# Tuning a minibinder against a mycobacterial CHAP domain

A tryptophan sits in a loop of this target, a CHAP domain-containing protein from Mycobacteriaceae, and all four helices of an 84-residue minibinder reach toward it. Every structure and effect on binding described here is computed, and none has been tested experimentally.

Target sequence: MVEIATGQIGVCETANNGGIPLTRYVHPFAPGSPGVPWCAFFVSWCYLQTTGSRPPWNNPGWVQSIYAWAANNRRLVGTPLRGDMFGLGGNHIGLVARSLRDRIITVEGNTSTGCVRSNERPLTGLWFGRPK

Starting binder: QASSSADELYRFLSRLLREALRALRRRGSSSPKDLYKLFVKKLEKVAKSKDKKKKKQRAYAKYMLKQMEQNDTKKDFDAIIKAQ

The tryptophan is the target's W62, contacted by binder residues L13, F39, M64, F77 and I80. Each design below makes one or more swaps in the working design, meaning the best binder so far, and is compared with it.

## The helices around the tryptophan

Once Y10→F/L17→H is in the sequence, predicted affinity is lower. In helix 1, F10 keeps the tyrosine's contacts with target P37 and C39 and adds V63 and N91, while H17 trades target Q64 for W62. Binder I80 loses both W62 and Q64, which may outweigh the gains.

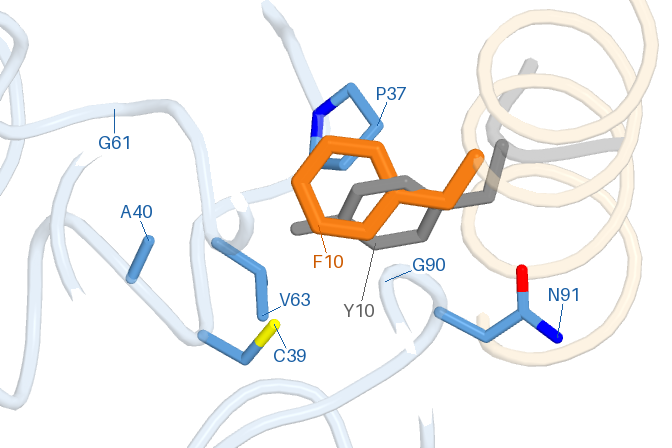
Y10→F near target P37, C39, V63 and N91, with the old side chain gray, the new one orange and target residues blue. In every panel, a dashed line is a polar contact in that particular model; only those that persist from model to model count as bonds in the text.

Judged against the working design, Y63→K/Q67→N/F77→M/A83→L greatly diminishes predicted binding. In helix 3, K63 keeps target V36 and reaches P34 but loses F41, whose ring probably prefers an aromatic partner. N67 stays marginal, M77 still meets target W62, and L83 adds target A71. Binder K56 also loses its hydrogen bond to target N16.

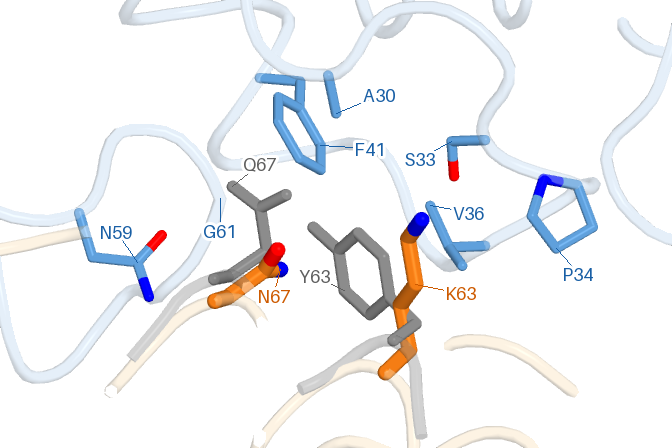
Y63→K and Q67→N near target P34, V36, F41 and N59.

If T73→F is introduced, binding is expected to weaken. The threonine in helix 4 only grazes target N59, and the ring rests against it. However, binder Y63, D76 and A83 lose packing against target F41, A68 and Y67, respectively, so the added bulk may unsettle the fit elsewhere.

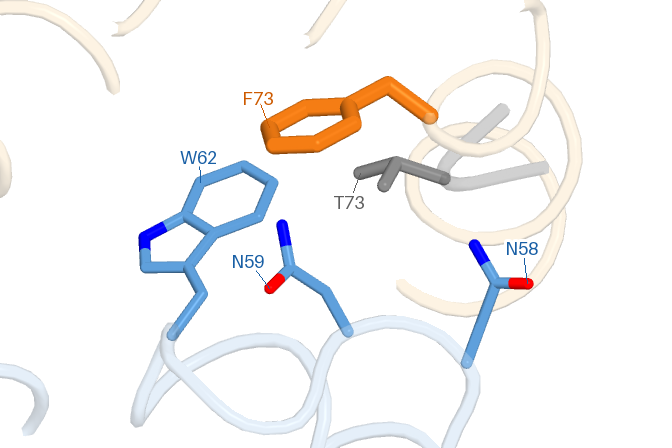
T73→F beside target N58, N59 and W62.

With Y60→R adopted, the binder is predicted to hold the target far more loosely. The tyrosine in helix 3 lies against target V36 and P37, and with arginine the binder finds no reliable placement. Aromatic rings stack well on proline, and a flexible, charged chain is probably a poor substitute.

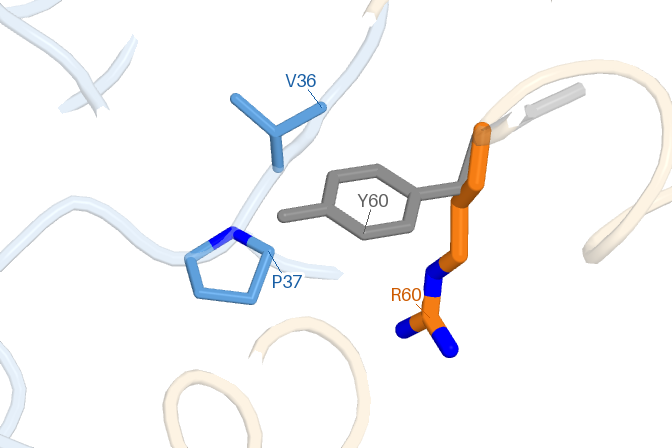
Y60→R with target V36 and P37.

Once K56→L/D72→S/T73→I/I80→K is in place, computed affinity is much lower, and the complex is again uncertain. Leucine cannot make K56's hydrogen bond to target N16, and lysine brings charge where I80 meets target W62 and Q64. Either could matter more than the swaps at 72 and 73, whose original residues only skim the target.

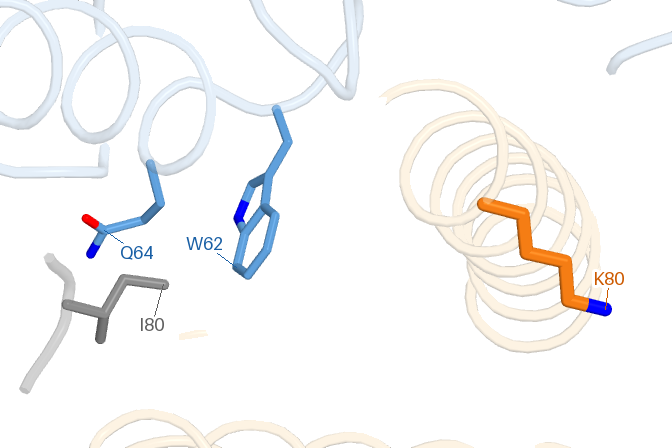
I80→K near target W62 and Q64, with the variant overlaid on the earlier design's pose.

## The proline, the asparagines and their neighbors

Compared with the working design, Y10→Q improves predicted binding. Glutamine keeps target P37, gives up C39 and packs against N91. Its slim, polar side chain may suit this partly polar spot better than a ring does. The swap is carried forward.

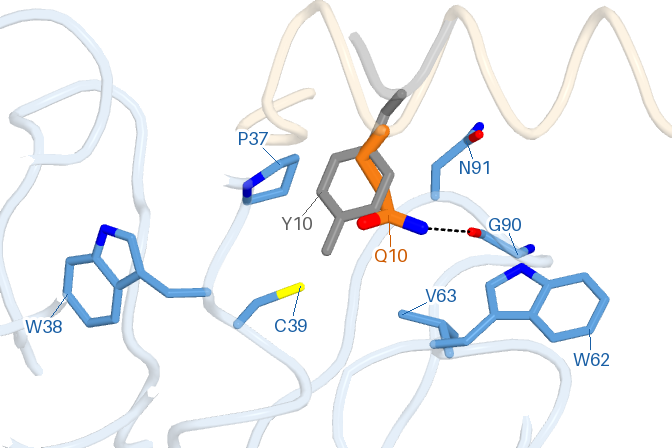
Y10→Q among target P37, C39 and N91.

If M64→Y/K75→T is introduced, modeled binding weakens sharply. Y64 retains target W62 and hydrogen-bonds to the backbone of G61, while T75 turns glancing contacts with target N58 and N72 into hydrogen bonds. These apparent gains do not explain the result.

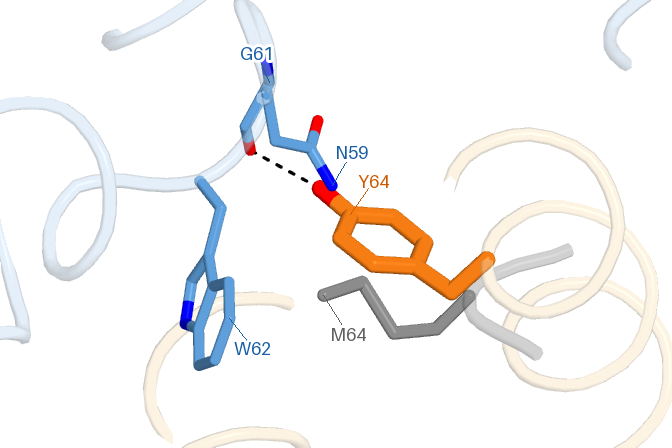
M64→Y beside target N59, G61 and W62.

The L9→S/Q10→R/F39→A/A79→G variant is predicted to bind much more loosely. S9 still touches target P37, and R10 adds hydrogen bonds to the backbone of target N91 and N110. But A39 in helix 2 no longer reaches target W62, and G79 exchanges packing on target A68 for a backbone hydrogen bond to N72. Lost nonpolar surface is a plausible cost, and glycine tends to destabilize helices.

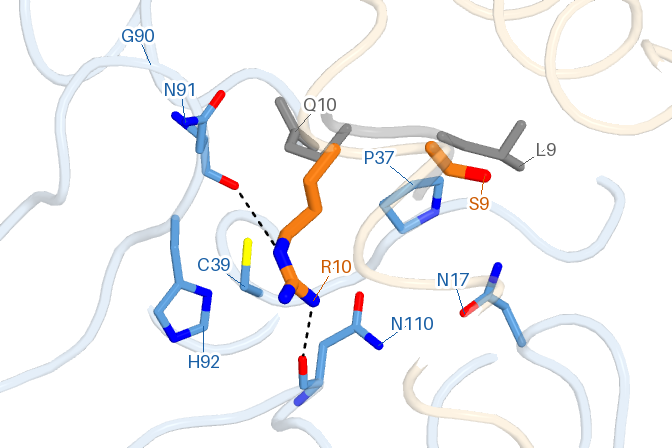
Q10→R and L9→S near target P37, C39, N91, H92 and N110.

With A6→K/Y60→V/N71→S/F77→Y in the sequence, expected affinity is far lower. K6 forms a salt bridge with target E13 and Y77 stays on W62, but V60 loses target V36 and S71 loses its packing on N59. Binder L13 and I80 also leave target W62. The salt bridge seemingly cannot offset the thinner packing.

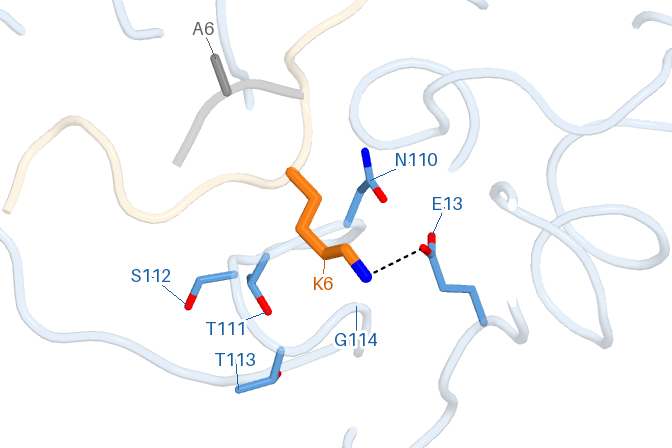
A6→K near target E13, S112 and G114, with the old binder overlaid on the new pose.

Against the working design, Y63→F/K82→R confers better predicted binding. F63 keeps target S33, V36 and F41 and adds A30, a largely nonpolar patch that may suit a ring without a hydroxyl. In helix 4, R82 hydrogen-bonds to target N72, where lysine had no lasting contact. Either could be responsible, and both are kept.

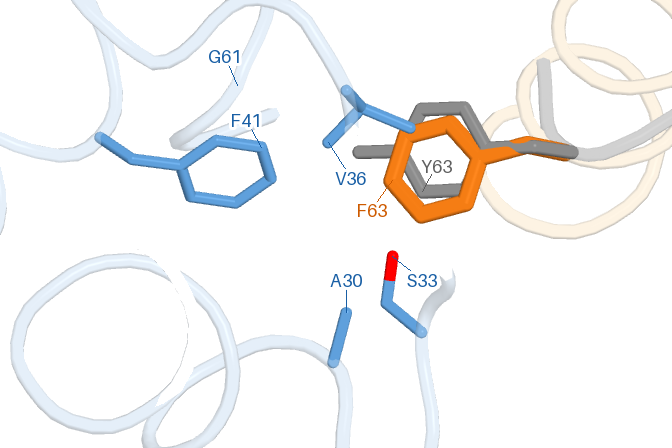
Y63→F among target A30, S33, V36 and F41.

If S14→N/K56→R/F77→M/D78→P is introduced, binding is predicted to improve. S14 hydrogen-bonds to target N91 and the G90 backbone, whereas N14 bonds to Q64 and N91 and packs on G90 and N91. R56 extends lysine's bond with target N16 into a network including N17 and the backbone of N16 and G35. Amide and guanidinium groups can each engage several partners, which may explain the gain.

M77 remains on target W62 and P78 has no stable contact, while binder L13 leaves W62 and binder D7 comes near the like-charged target E13. All four swaps enter the working design, with no way to apportion credit.

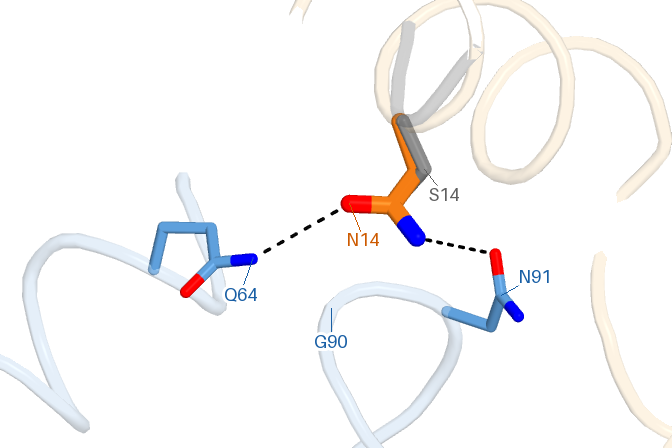
S14→N beside target Q64, G90 and N91.

## The rim and the central patch

Once A2→L is adopted, the binder is expected to bind about as before. Leucine reaches target R117, which alanine did not steadily touch, but a contact from the binder's presumably mobile tip may be worth little. The swap is not kept.

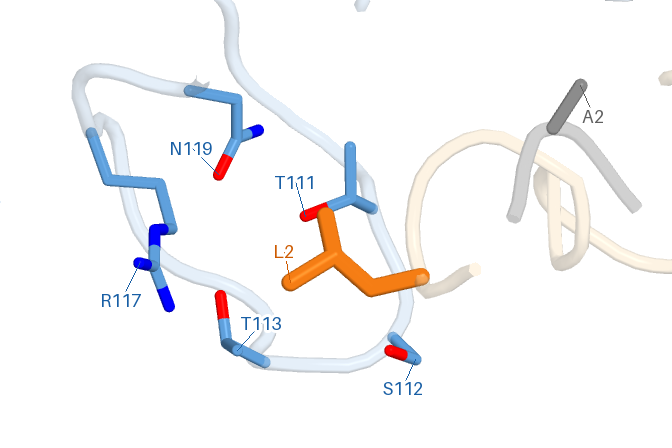
A2→L near target S112 and R117, with the old binder overlaid on the new pose.

With R56→M/K75→H in place, predicted affinity is much lower. Neither new residue holds a contact, the binder shifts, and its D7 loses a hydrogen bond to target N17. Since K75 only brushed the target, the likelier cause is the loss of arginine's network with target N16, N17 and G35.

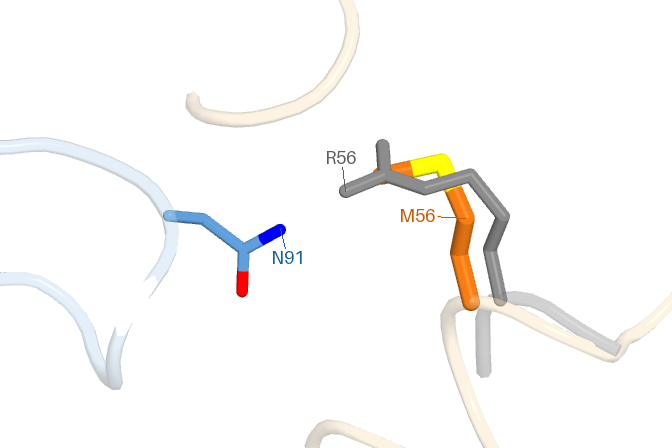
R56→M with target N91, the old binder overlaid on the new pose.

Relative to the working design, L9→V/Y60→A/Q67→W/T73→L strongly diminishes modeled binding. V9 and L73 keep target P37 and W62, respectively, and W67 gains packing on target A30, F41, N59 and P60. Yet A60 loses target P37 and only grazes V36, and binder R56 loses its bonds to target N16. A new ring elsewhere apparently does not compensate.

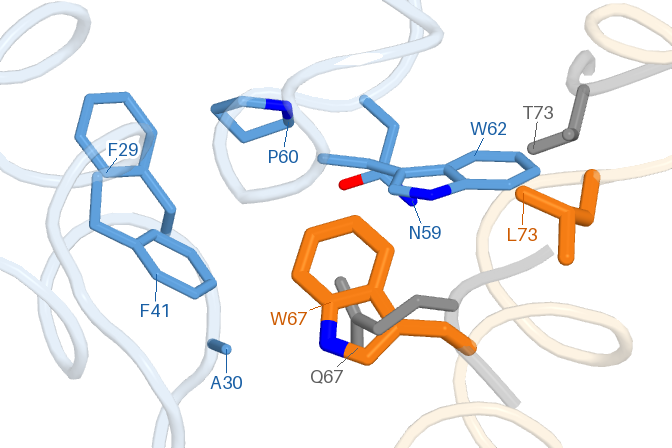
Q67→W and T73→L near target A30, F41, N59, P60 and W62.

If D7→G/N14→D/F39→I/Y60→Q is introduced, binding is expected to weaken greatly, and no dependable complex emerges. Glycine removes the side chain bonded to target N17 and N110, and aspartate lacks the hydrogen-bond donor that N14 offered near target Q64 and N91. The binder also gives up its rings against target W62 and P37. Any of these could contribute.

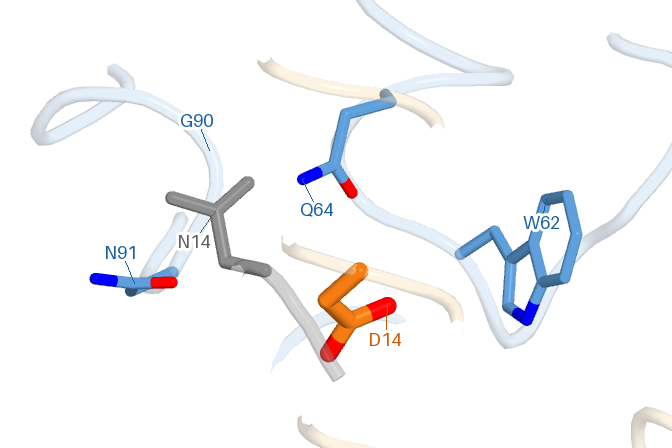
N14→D near target W62, Q64, G90 and N91.

The N14→H/L17→M/R56→K/F63→Q variant is predicted to bind far more loosely. It sits differently: H14 and M17 move from around target Q64 to Y67, K56 loses hold of the target, and Q63 leaves the patch around target F41 for T124. These contacts probably reflect a displaced binder more than the preferences of each position.

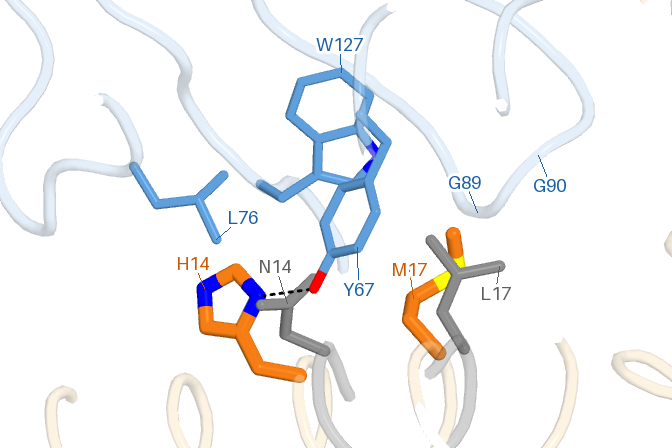
N14→H and L17→M near target Y67, L76 and G89, with the old binder overlaid on the new pose.

Once L9→H is in the sequence, computed affinity is lower. Histidine still meets target P37, but binder D7 loses its packing on target N110. Leucine's nonpolar surface may simply match the proline better.

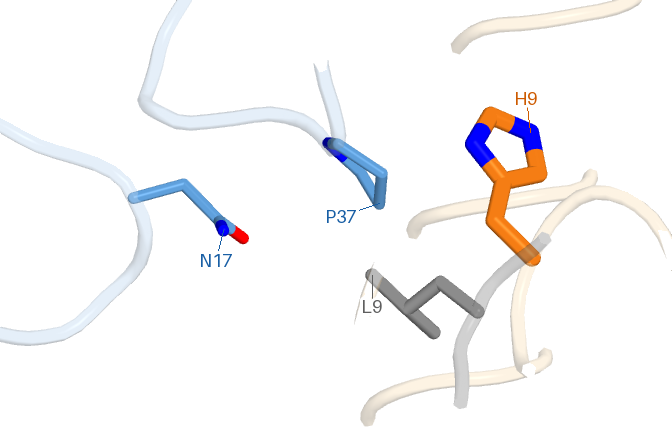
L9→H beside target N17 and P37.

Judged against the working design, Q10→N/R56→K/T73→L/I80→L reduces predicted binding. N10 replaces packing on target N91 with a bond to its backbone. L73 adds target N58 and N59, and L80 preserves isoleucine's contacts. K56 keeps only the bond to target N16, so the reduced network is a reasonable suspect.

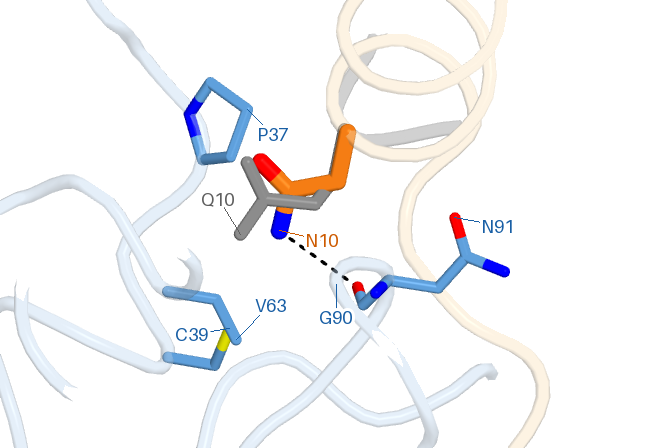
Q10→N near target P37, C39 and N91.

If S4→D/R82→Q is introduced, predicted binding stays about the same. Serine only skims target S112, whereas D4 gains a salt bridge with target R121 and hydrogen bonds to T111 and N119, though it lies near the negative E108. Q82 loses the bond to target N72. The effects may cancel or may each be small, and neither swap is kept.

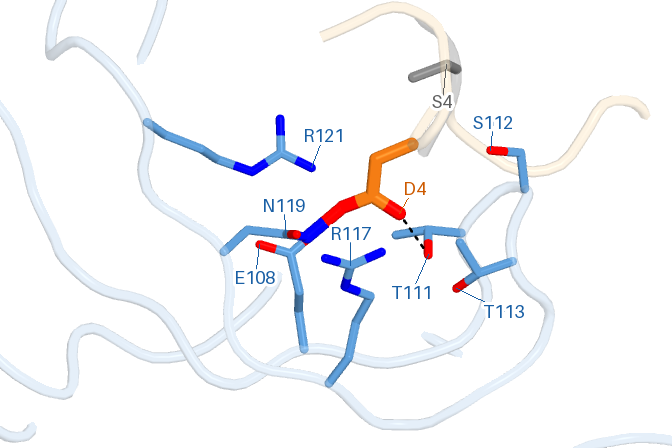
S4→D near target E108, T111, N119 and R121, with the old binder overlaid on the new pose.

## What the target favors

The best design overall carries Y10→Q/S14→N/K56→R/Y63→F/F77→M/D78→P/K82→R. It is predicted to bind far better than the starting binder, with a confidently modeled interface.

Final binder: QASSSADELQRFLNRLLREALRALRRRGSSSPKDLYKLFVKKLEKVAKSKDKKKKRQRAYAKFMLKQMEQNDTKKDMPAIIRAQ

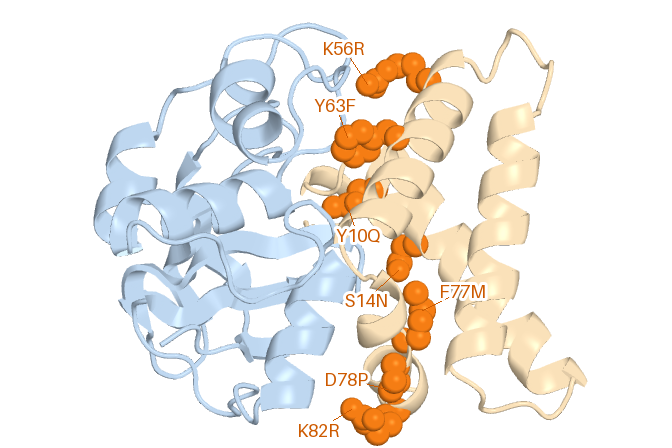
The final complex, with the target pale blue, the binder pale orange and side chains that differ from the start as orange spheres.

The predictions favor a largely nonpolar center. Binder F39, M64, M77 and I80 surround target W62, along with the small T73. Binder L9 lies on target P37, Y60 covers V36 and P37, and F63 covers the patch around F41. Every design that replaces Y60 has much weaker predicted binding, although only the arginine swap is tested alone.

Around that center, they favor polar side chains that reach several partners: binder Q10 by target P37 and N91, N14 between target Q64 and N91, and R56 at target N16, N17 and G35. Only Q10's benefit is isolated. Binder D76 bonds to target N58 and S65 but is never varied, and the value of R82's bond to target N72 is uncertain.

The predictions argue against losing the ring at binder position 60, placing histidine at 9 or phenylalanine at 73, and, less directly, trimming the network at 56 or the packing around target W62. New contacts at the binder's N-terminus bring no clear gain, and extra hydrogen bonds or salt bridges do not rescue the designs that give up central packing.